Mutating a minibinder against PhnG

Target, the phosphonate C-P lyase system protein PhnG from Eggerthellaceae (possibly one domain of it): MNRKERTRILVEGSRKVLSRMACEAEQLYAVAMVREPTEELVMLKVREGAQCSLFYLGEALMTSCAVRIGGAHGYGMVLGEDRKKARDLAIVDAVYAVGGNEILLLAWEEMLEEERQRLAEAEQKRAEALLRTQVDFSTMEV

Starting minibinder, 90 residues: GKEIIKKLLEFFKDLFKDFGFDDKDIELFVFLVNTNAKDSDDDETDIARKFLRIFYKFVKKHGPDPEELEKIKEAMKEFLEKFEEEEKKN

Here is the predicted structure of the unmutated complex.
């Protein structure tokens, strides 16, 4: 799977999956901090029409981290205050960027695919519950 | 228990040697299996199935010709059936 999907699964999925992957990486690689986990307020802006005027809509608290494994950089970013999660995401990202440890990456792809399946099942159950509620209301007439 | 995990590790060791894979790869599989067995809430049979799938994907990509690949696939199937039969006896 690609980097975008991997990141989505690790952000939306169980903390345990991400923590295990990061822990395995730290036992197998020398991880160097490039940027310590840092909370930042990120300004939300929107462009107005063709004039490209910027409007300030608000701020989002983000936690970001950067690490290096060998010659490869890894980056982690999460919404909210979560230094450990940002760091763990950066570590996992760096392992994928350095590559070469195919057995580890195959094991991680299995864990990510299992987590993807869990997330999809949970979303399906939520959608079915909402649909059932809508059907109940649709039978009422005055 | 850990009986299934011990047999799984012996199975990988035998297969890696039979098909000429690097000892470094065996050591990594052993590390990952032990780490997951220790830290996972998963049933040991599910862990074994997972690592057999990982192993198959690895050998399919870097491993022997199609005839040897079928032998490995059959050996993995027999390994899993053996433990399913033992579970039914209990």
């Amino acid at each position: 799977m690609n980097r975008k999907e991997r990141t989505r699964i690790l952000v939306e999925g169980s903390r345990k999956v991400l923590s295990r992957m990061a822990c395995e990486a730290e036992q197998l690689y020398a991880v160097a901090m490039v940027r310590e986990p840092t909370e930042e307020l990120v300004m939300l802006k929107v462009r107005e029409g063709a004039q490209c005027s910027l409007f300030y809509l608000g701020e989002a608290l983000m936690t970001s981290c950067a690490v290096r494994i060998g010659g490869a950089h890894g980056y982690g970013m999460v919404l909210g205050e979560d230094r450990k999660k940002a760091r763990d995401l950066a570590i996992v990202d760096a392992v994928y960027a350095v590559g070469g440890n195919e057995i580890l990456l195959l094991a991680w792809e299995e864990m990510l695919e299992e987590e993807r399946q869990r997330l999809a099942e949970a979303e399906q159950k939520r959608a079915e519950a909402l649909l059932r509620t809508q059907v109940d209301f649709s039978t009422m007439e005055v | 228990g850990k009986e299934i995990i011990k047999k799984l590790l012996e199975f990988f060791k035998d297969l890696f040697k039979d098909f000429g894979f690097d000892d470094k790869d065996i050591e990594l599989f052993v590390f990952l299996v032990n780490t997951n067995a220790k830290d996972s809430d998963d049933d040991e049979t599910d862990i074994a199935r997972k690592f057999l799938r990982i192993f198959y994907k690895f050998v399919k990509k870097h491993g022997p010709d199609p005839e040897e690949l079928e032998k490995i696939k059959e050996a993995m199937k027999e390994f899993l059936e053996k433990f399913e039969e033992e579970e039914k006896k209990n």

The site was mostly helical, with a hydrophobic patch (target L28, I103, L104, L106 and A107) bordered by charged residues (target K16, R20, E24, E102, E110 and E114). The binder faced it with its second and third helices. All structures and binding effects here are computational predictions, with no experimental measurements behind them. Each mutant was made from, and compared with, the best design so far, called the template. Mutations are always in the binder.

K50L+H62S ranked far lower than the starting design. Binder K50 had formed a salt bridge with target E114, and binder H62 a hydrogen bond with target E102. Leucine cannot pair with a carboxylate and serine has little reach, but the model could not place this mutant reliably, so its contacts are unknown.

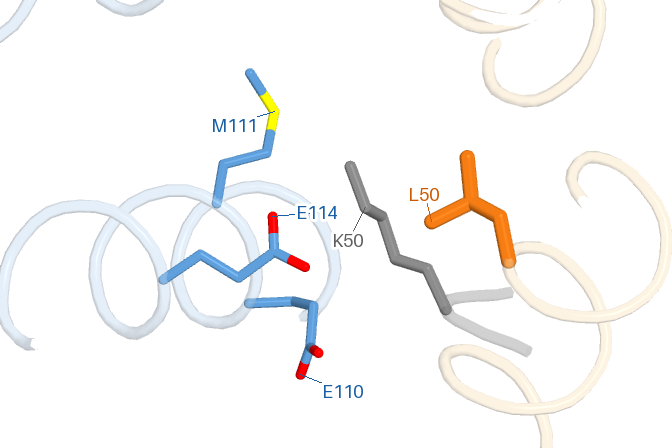
K50L beside target E110, M111 and E114, with the old side chain in gray, the new one in orange and target residues in blue. In every panel, a dashed line is a polar contact in that particular model; some don't hold up in repeat predictions, and the text doesn't count them.

K50F+H62S was less likely to bind, by the model. The new phenylalanine lay against target A107, E110 and M111, while the serine made no lasting contact. Both original polar links were gone, as was the salt bridge from binder D41 to target K16, and the added hydrophobic contact apparently did not make up for them.

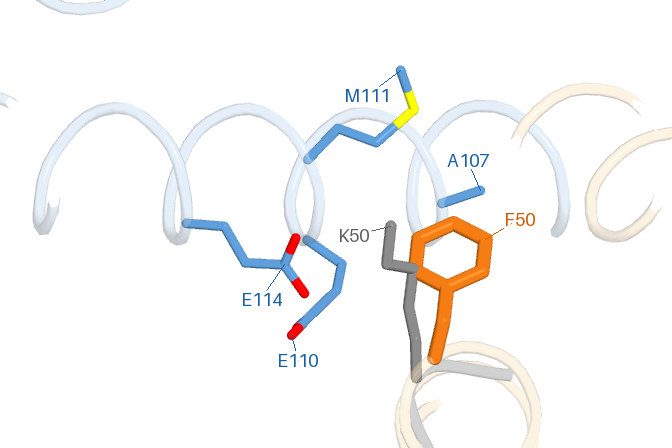
K50F with target A107, E110, M111 and E114.

S40A+H62D ranked far lower, with no dependable binding mode. Binder S40 had only grazed target R20. Aspartate at 62 would bring a negative charge toward target E102, the histidine's former partner, so repulsion is a plausible cause, though the two mutations were not separated.

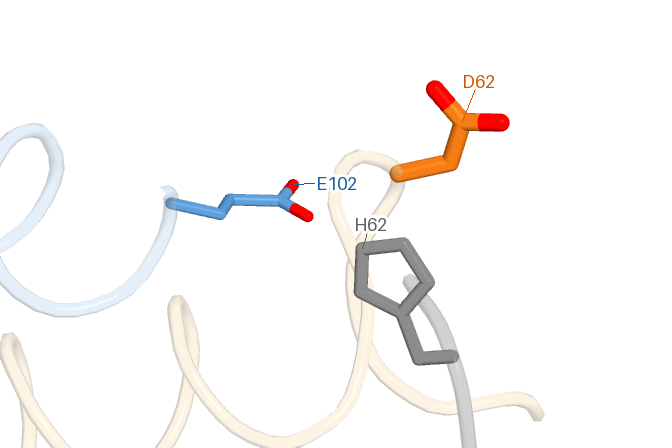
H62D near target E102, with the mutant laid onto the earlier design's pose.

D39E+K57L ranked lower, and its placement was also uncertain. Binder D39 had made a backbone hydrogen bond with target R20. Binder K57 had rested against target L106 and paired with target E110, and leucine could offer only the hydrophobic half of that.

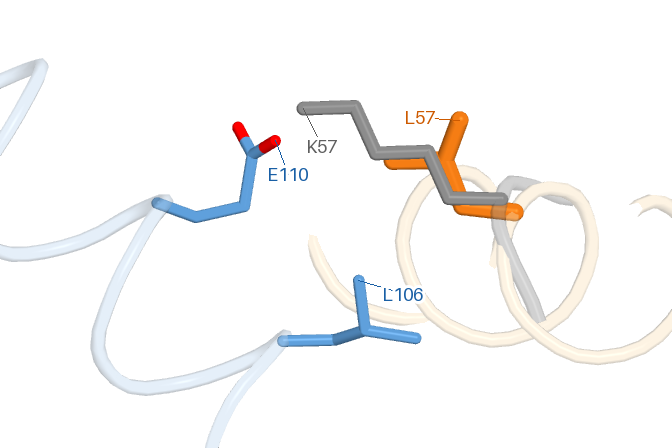
K57L next to target L106 and E110.

F29L+T35N ranked far higher and became the template. Leucine kept the phenylalanine's contact with target I103. Threonine had simply leaned on target E24, whereas asparagine hydrogen-bonded to it and added a backbone hydrogen bond with target R20. An amide suits such a charged spot because it can both donate and accept. Binder F21 also reached target I103, binder L32 reached target A107, and binder D39 formed a salt bridge with target R20, although the bridge to target K16 was lost. The credit belongs to the pair.

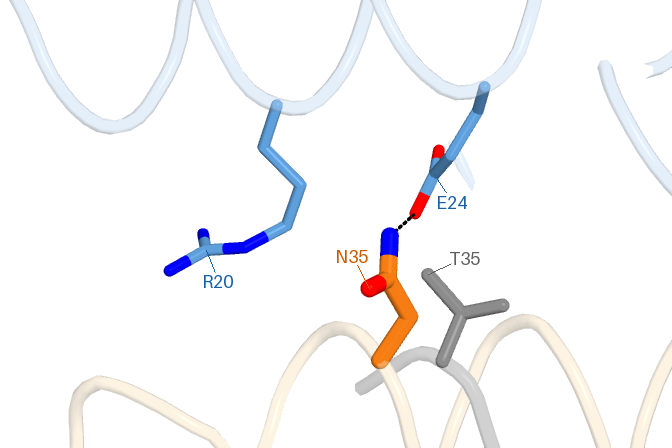
T35N with target R20 and E24.

F58Q was less likely to bind than this new template, by the model. The ring on the binder's third helix had covered target E102 and L106, and glutamine hardly reached either. As a single mutation, it suggested that this edge of the patch needs a bulky nonpolar partner.

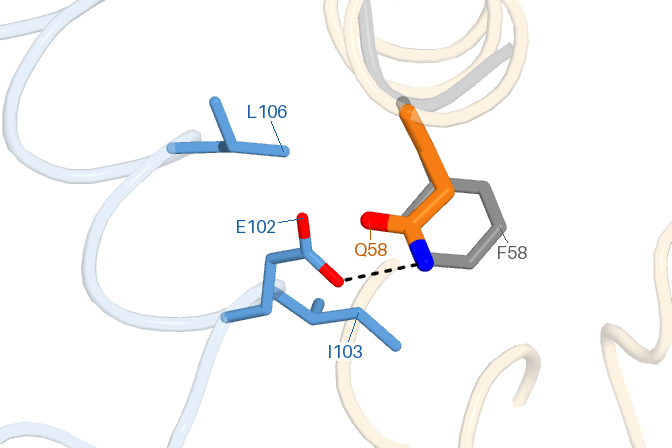
F58Q with target E102, I103 and L106.

D39E+I54V ranked about level, so the template stayed. Glutamate kept the salt bridge to target R20, and valine still met target L106, A107 and E110, though binder N35 lost its backbone hydrogen bond. Both mutations preserved the side chain's character, which probably explains the tolerance.

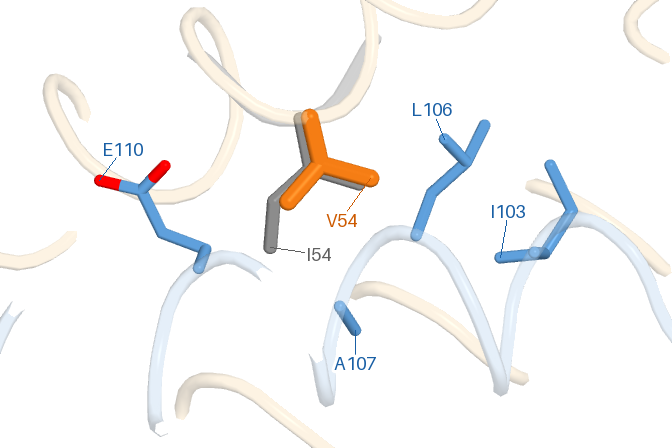
I54V with target I103, L106, A107 and E110.

K50F+R53H ranked lower. In this template binder K50 only brushed target E114, while binder R53 formed salt bridges with target E110 and E114. The histidine hydrogen-bonded to E110 and the phenylalanine lay against it, but neither engaged E114. Removing positive charge opposite these glutamates was the likely cost.

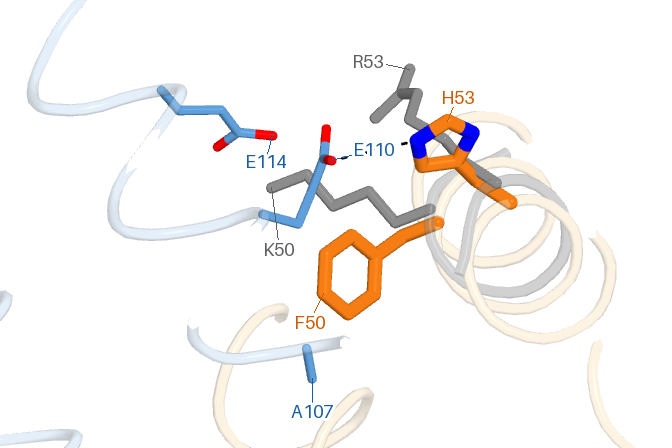
R53H and K50F with target A107, E110 and E114.

I54A+K61F was far less likely to bind, by the model, which found no convincing way to dock it. Binder I54 had sat against target L106, A107 and E110, and binder K61 had paired with target E102. The mutant gave up nonpolar bulk and a charge together, so either could have been responsible.

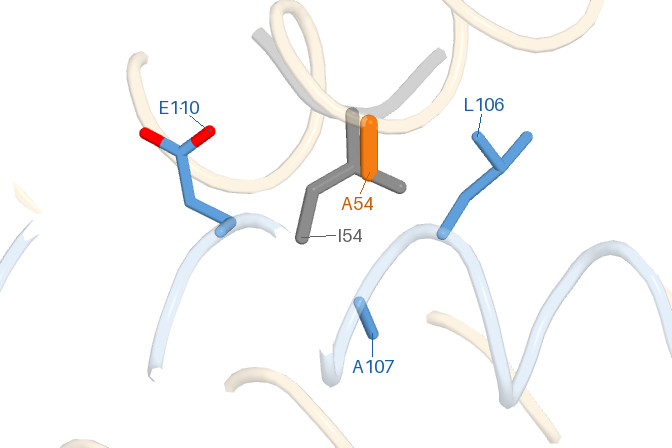
I54A with target L106, A107 and E110.

D39S+H62R left the ranking essentially unchanged and was not kept. At 39, the salt bridge with target R20 became a hydrogen bond, while at 62 the hydrogen bond with target E102 became a salt bridge. Binder F58 also slipped off target L106. Either the changes were all minor, or a gain offset a loss.

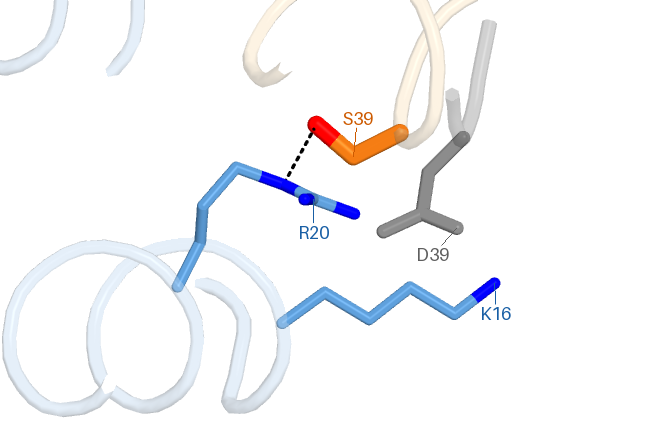
D39S near target K16 and R20.

L28E+L32Y ranked lower. Binder L28 had nestled against target L28 and I103, but glutamate only skimmed target N101 and I103. Tyrosine kept the contacts of binder L32 with target E24, L104 and A107 and added I103, while binder L29 lost hold of I103. A charge likely fitted poorly on this greasy surface, though the larger ring may have contributed.

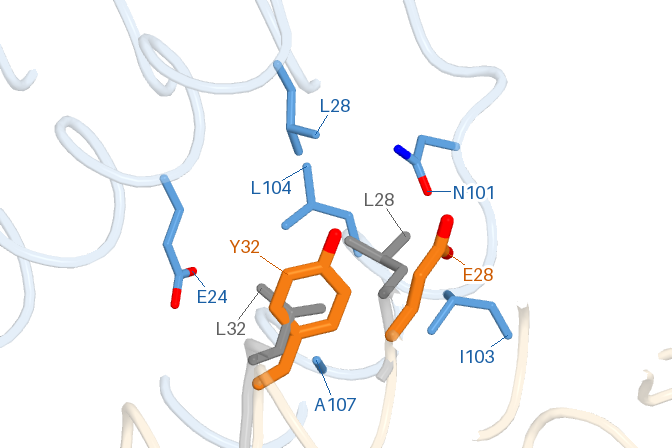
L32Y and L28E with target E24, L28, N101, I103, L104 and A107.

L28I+L32F ranked lower as well, despite staying hydrophobic. Isoleucine traded target L28 for target L104, and phenylalanine left L104 to reach target W108 and M111. Binder N35 lost its backbone hydrogen bond with target R20. Shape therefore seemed to matter here, with the leucines fitting better as a pair.

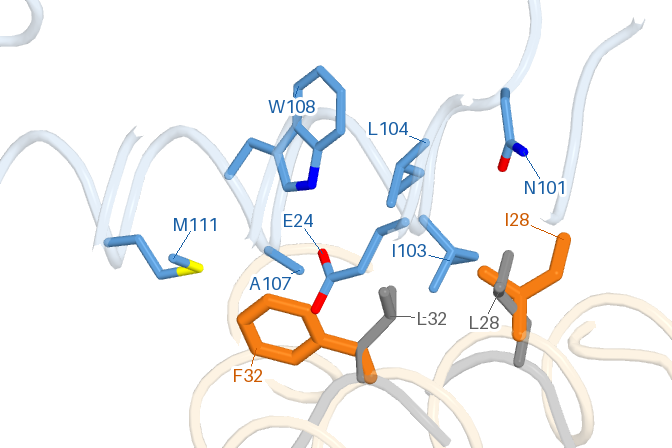
L32F and L28I with target E24, I103, L104, A107, W108 and M111.

N36H was more likely to bind, by the model, and was carried forward. The asparagine had only fleeting contact with target R20 and M111, whereas histidine settled against M111, and neighboring binder N35 gained a hydrogen bond to R20. A flat, polar ring plausibly filled the space between a methionine and charged residues better than the small amide.

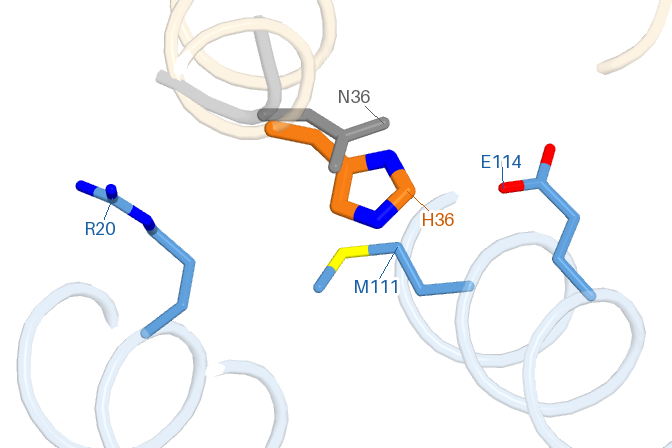
N36H with target R20, M111 and E114.

F21Q+I54M ranked lower than the updated template. Binder F21 had reached from a loop to target I103, and glutamine lost that contact. Methionine kept the isoleucine's partners, but binder L29 came away from target I103 and binder L32 from target A107. Looser coverage of the patch may explain the drop, without showing which mutation caused it.

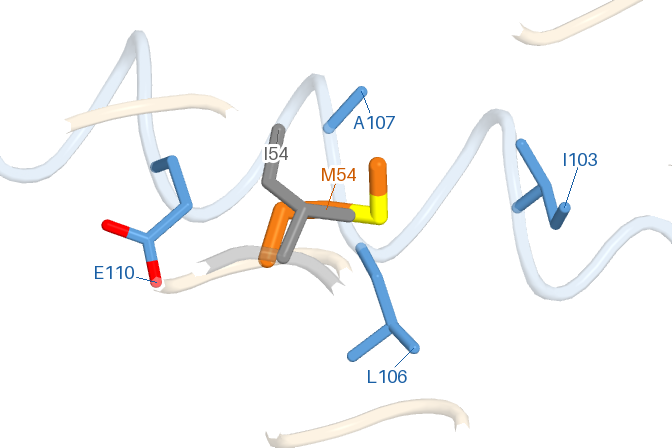
I54M with target I103, L106, A107 and E110.

L29I+D39Y was less likely to bind, by the model. Isoleucine scarcely met target I103, and tyrosine lay alongside target R20 without the aspartate's salt bridge. Binder F31 gained contacts, but binder D25 left target I103 and binder L32 left target E24 and A107, suggesting that the second helix sat less snugly.

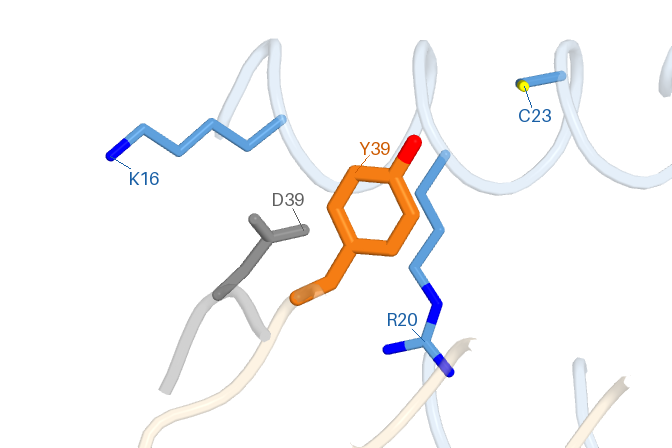
D39Y near target K16, R20 and C23.

F31W+L52I ranked higher and became the template. Phenylalanine had only grazed target E24 and Q27, while the larger tryptophan lay across both and target L28. Binder L32 also gained target I103, though binder N35 lost a hydrogen bond to target R20. Position 52 had no consistent target contact before or after, so the tryptophan is the more obvious explanation, but an effect within the binder cannot be excluded.

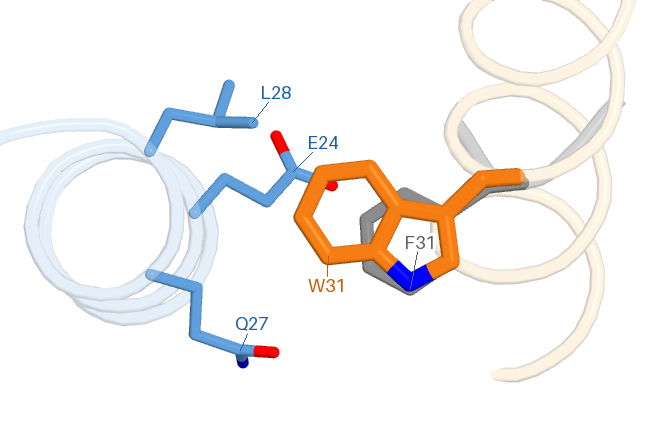
F31W with target E24, Q27 and L28.

E44P ranked much the same and was not kept. Neither side chain at this third-helix position engaged the target, and the only shifts were in how binder N35 met target R20.

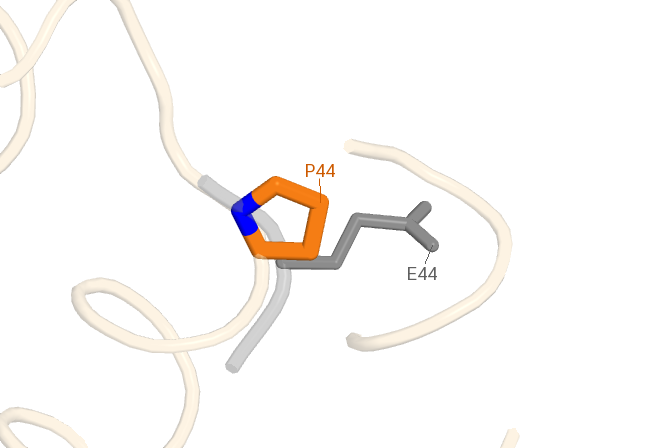
E44P, with no target residue close enough to be drawn.

I54A alone ranked far lower. Alanine still touched target L106 and A107 but no longer reached E110. Binder L32 lost target A107, and binder N35 lost its contact with target R20 and its hydrogen bond to target E24. Since valine had been tolerated in a double mutant, position 54 probably needed enough branched bulk to seat both helices.

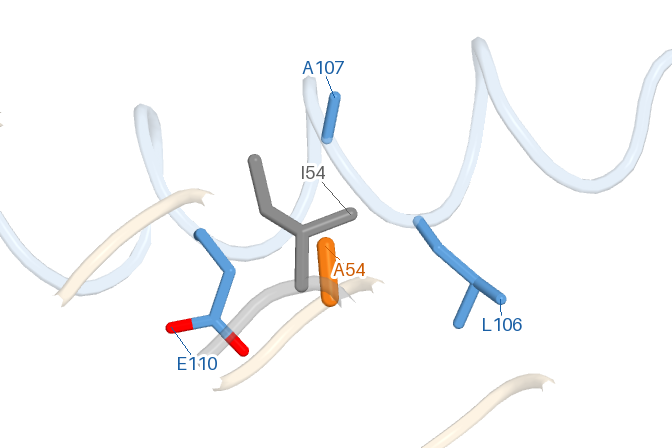
I54A as a single mutation, with target L106, A107 and E110.

The best design carried F29L+T35N+N36H+F31W+L52I. It ranked far higher than the start, and its interface was predicted with confidence.

Final sequence: GKEIIKKLLEFFKDLFKDFGFDDKDIELLVWLVNNHAKDSDDDETDIARKFIRIFYKFVKKHGPDPEELEKIKEAMKEFLEKFEEEEKKN

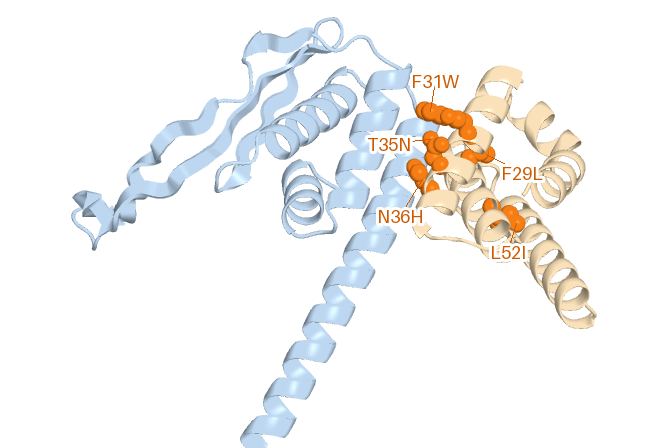
The final complex, with the target in pale blue, the binder in pale orange and side chains that differ from the start as orange spheres.

The predictions favored a close-fitting hydrophobic center. Binder F21, L28, L29 and L32 gathered around target I103, while binder I54 and F58 covered target L106. Those last two had the clearest evidence, from single mutations: a branched aliphatic side chain suited 54, and an aromatic ring suited 58. Along the second helix, the favored designs had a large ring at 31 over target E24, Q27 and L28, an amide at 35 for target E24, and histidine at 36, which in the final complex touched target R20, A107 and M111 and hydrogen-bonded to E24.

At the rim, the predictions favored complementary polar groups, though this evidence came from double mutants. Binder 39 took an acid or a small hydrogen-bonding residue opposite target R20, binder K50 and R53 faced target E114 and E110, and binder K61 with histidine or arginine at 62 faced target E102. The changes to avoid, by the model, were shrinking 54 to alanine, putting polar residues on the hydrophobic patch, exchanging the leucines at 28 and 32 for other shapes, and replacing the basic rim residues with hydrophobic or acidic ones.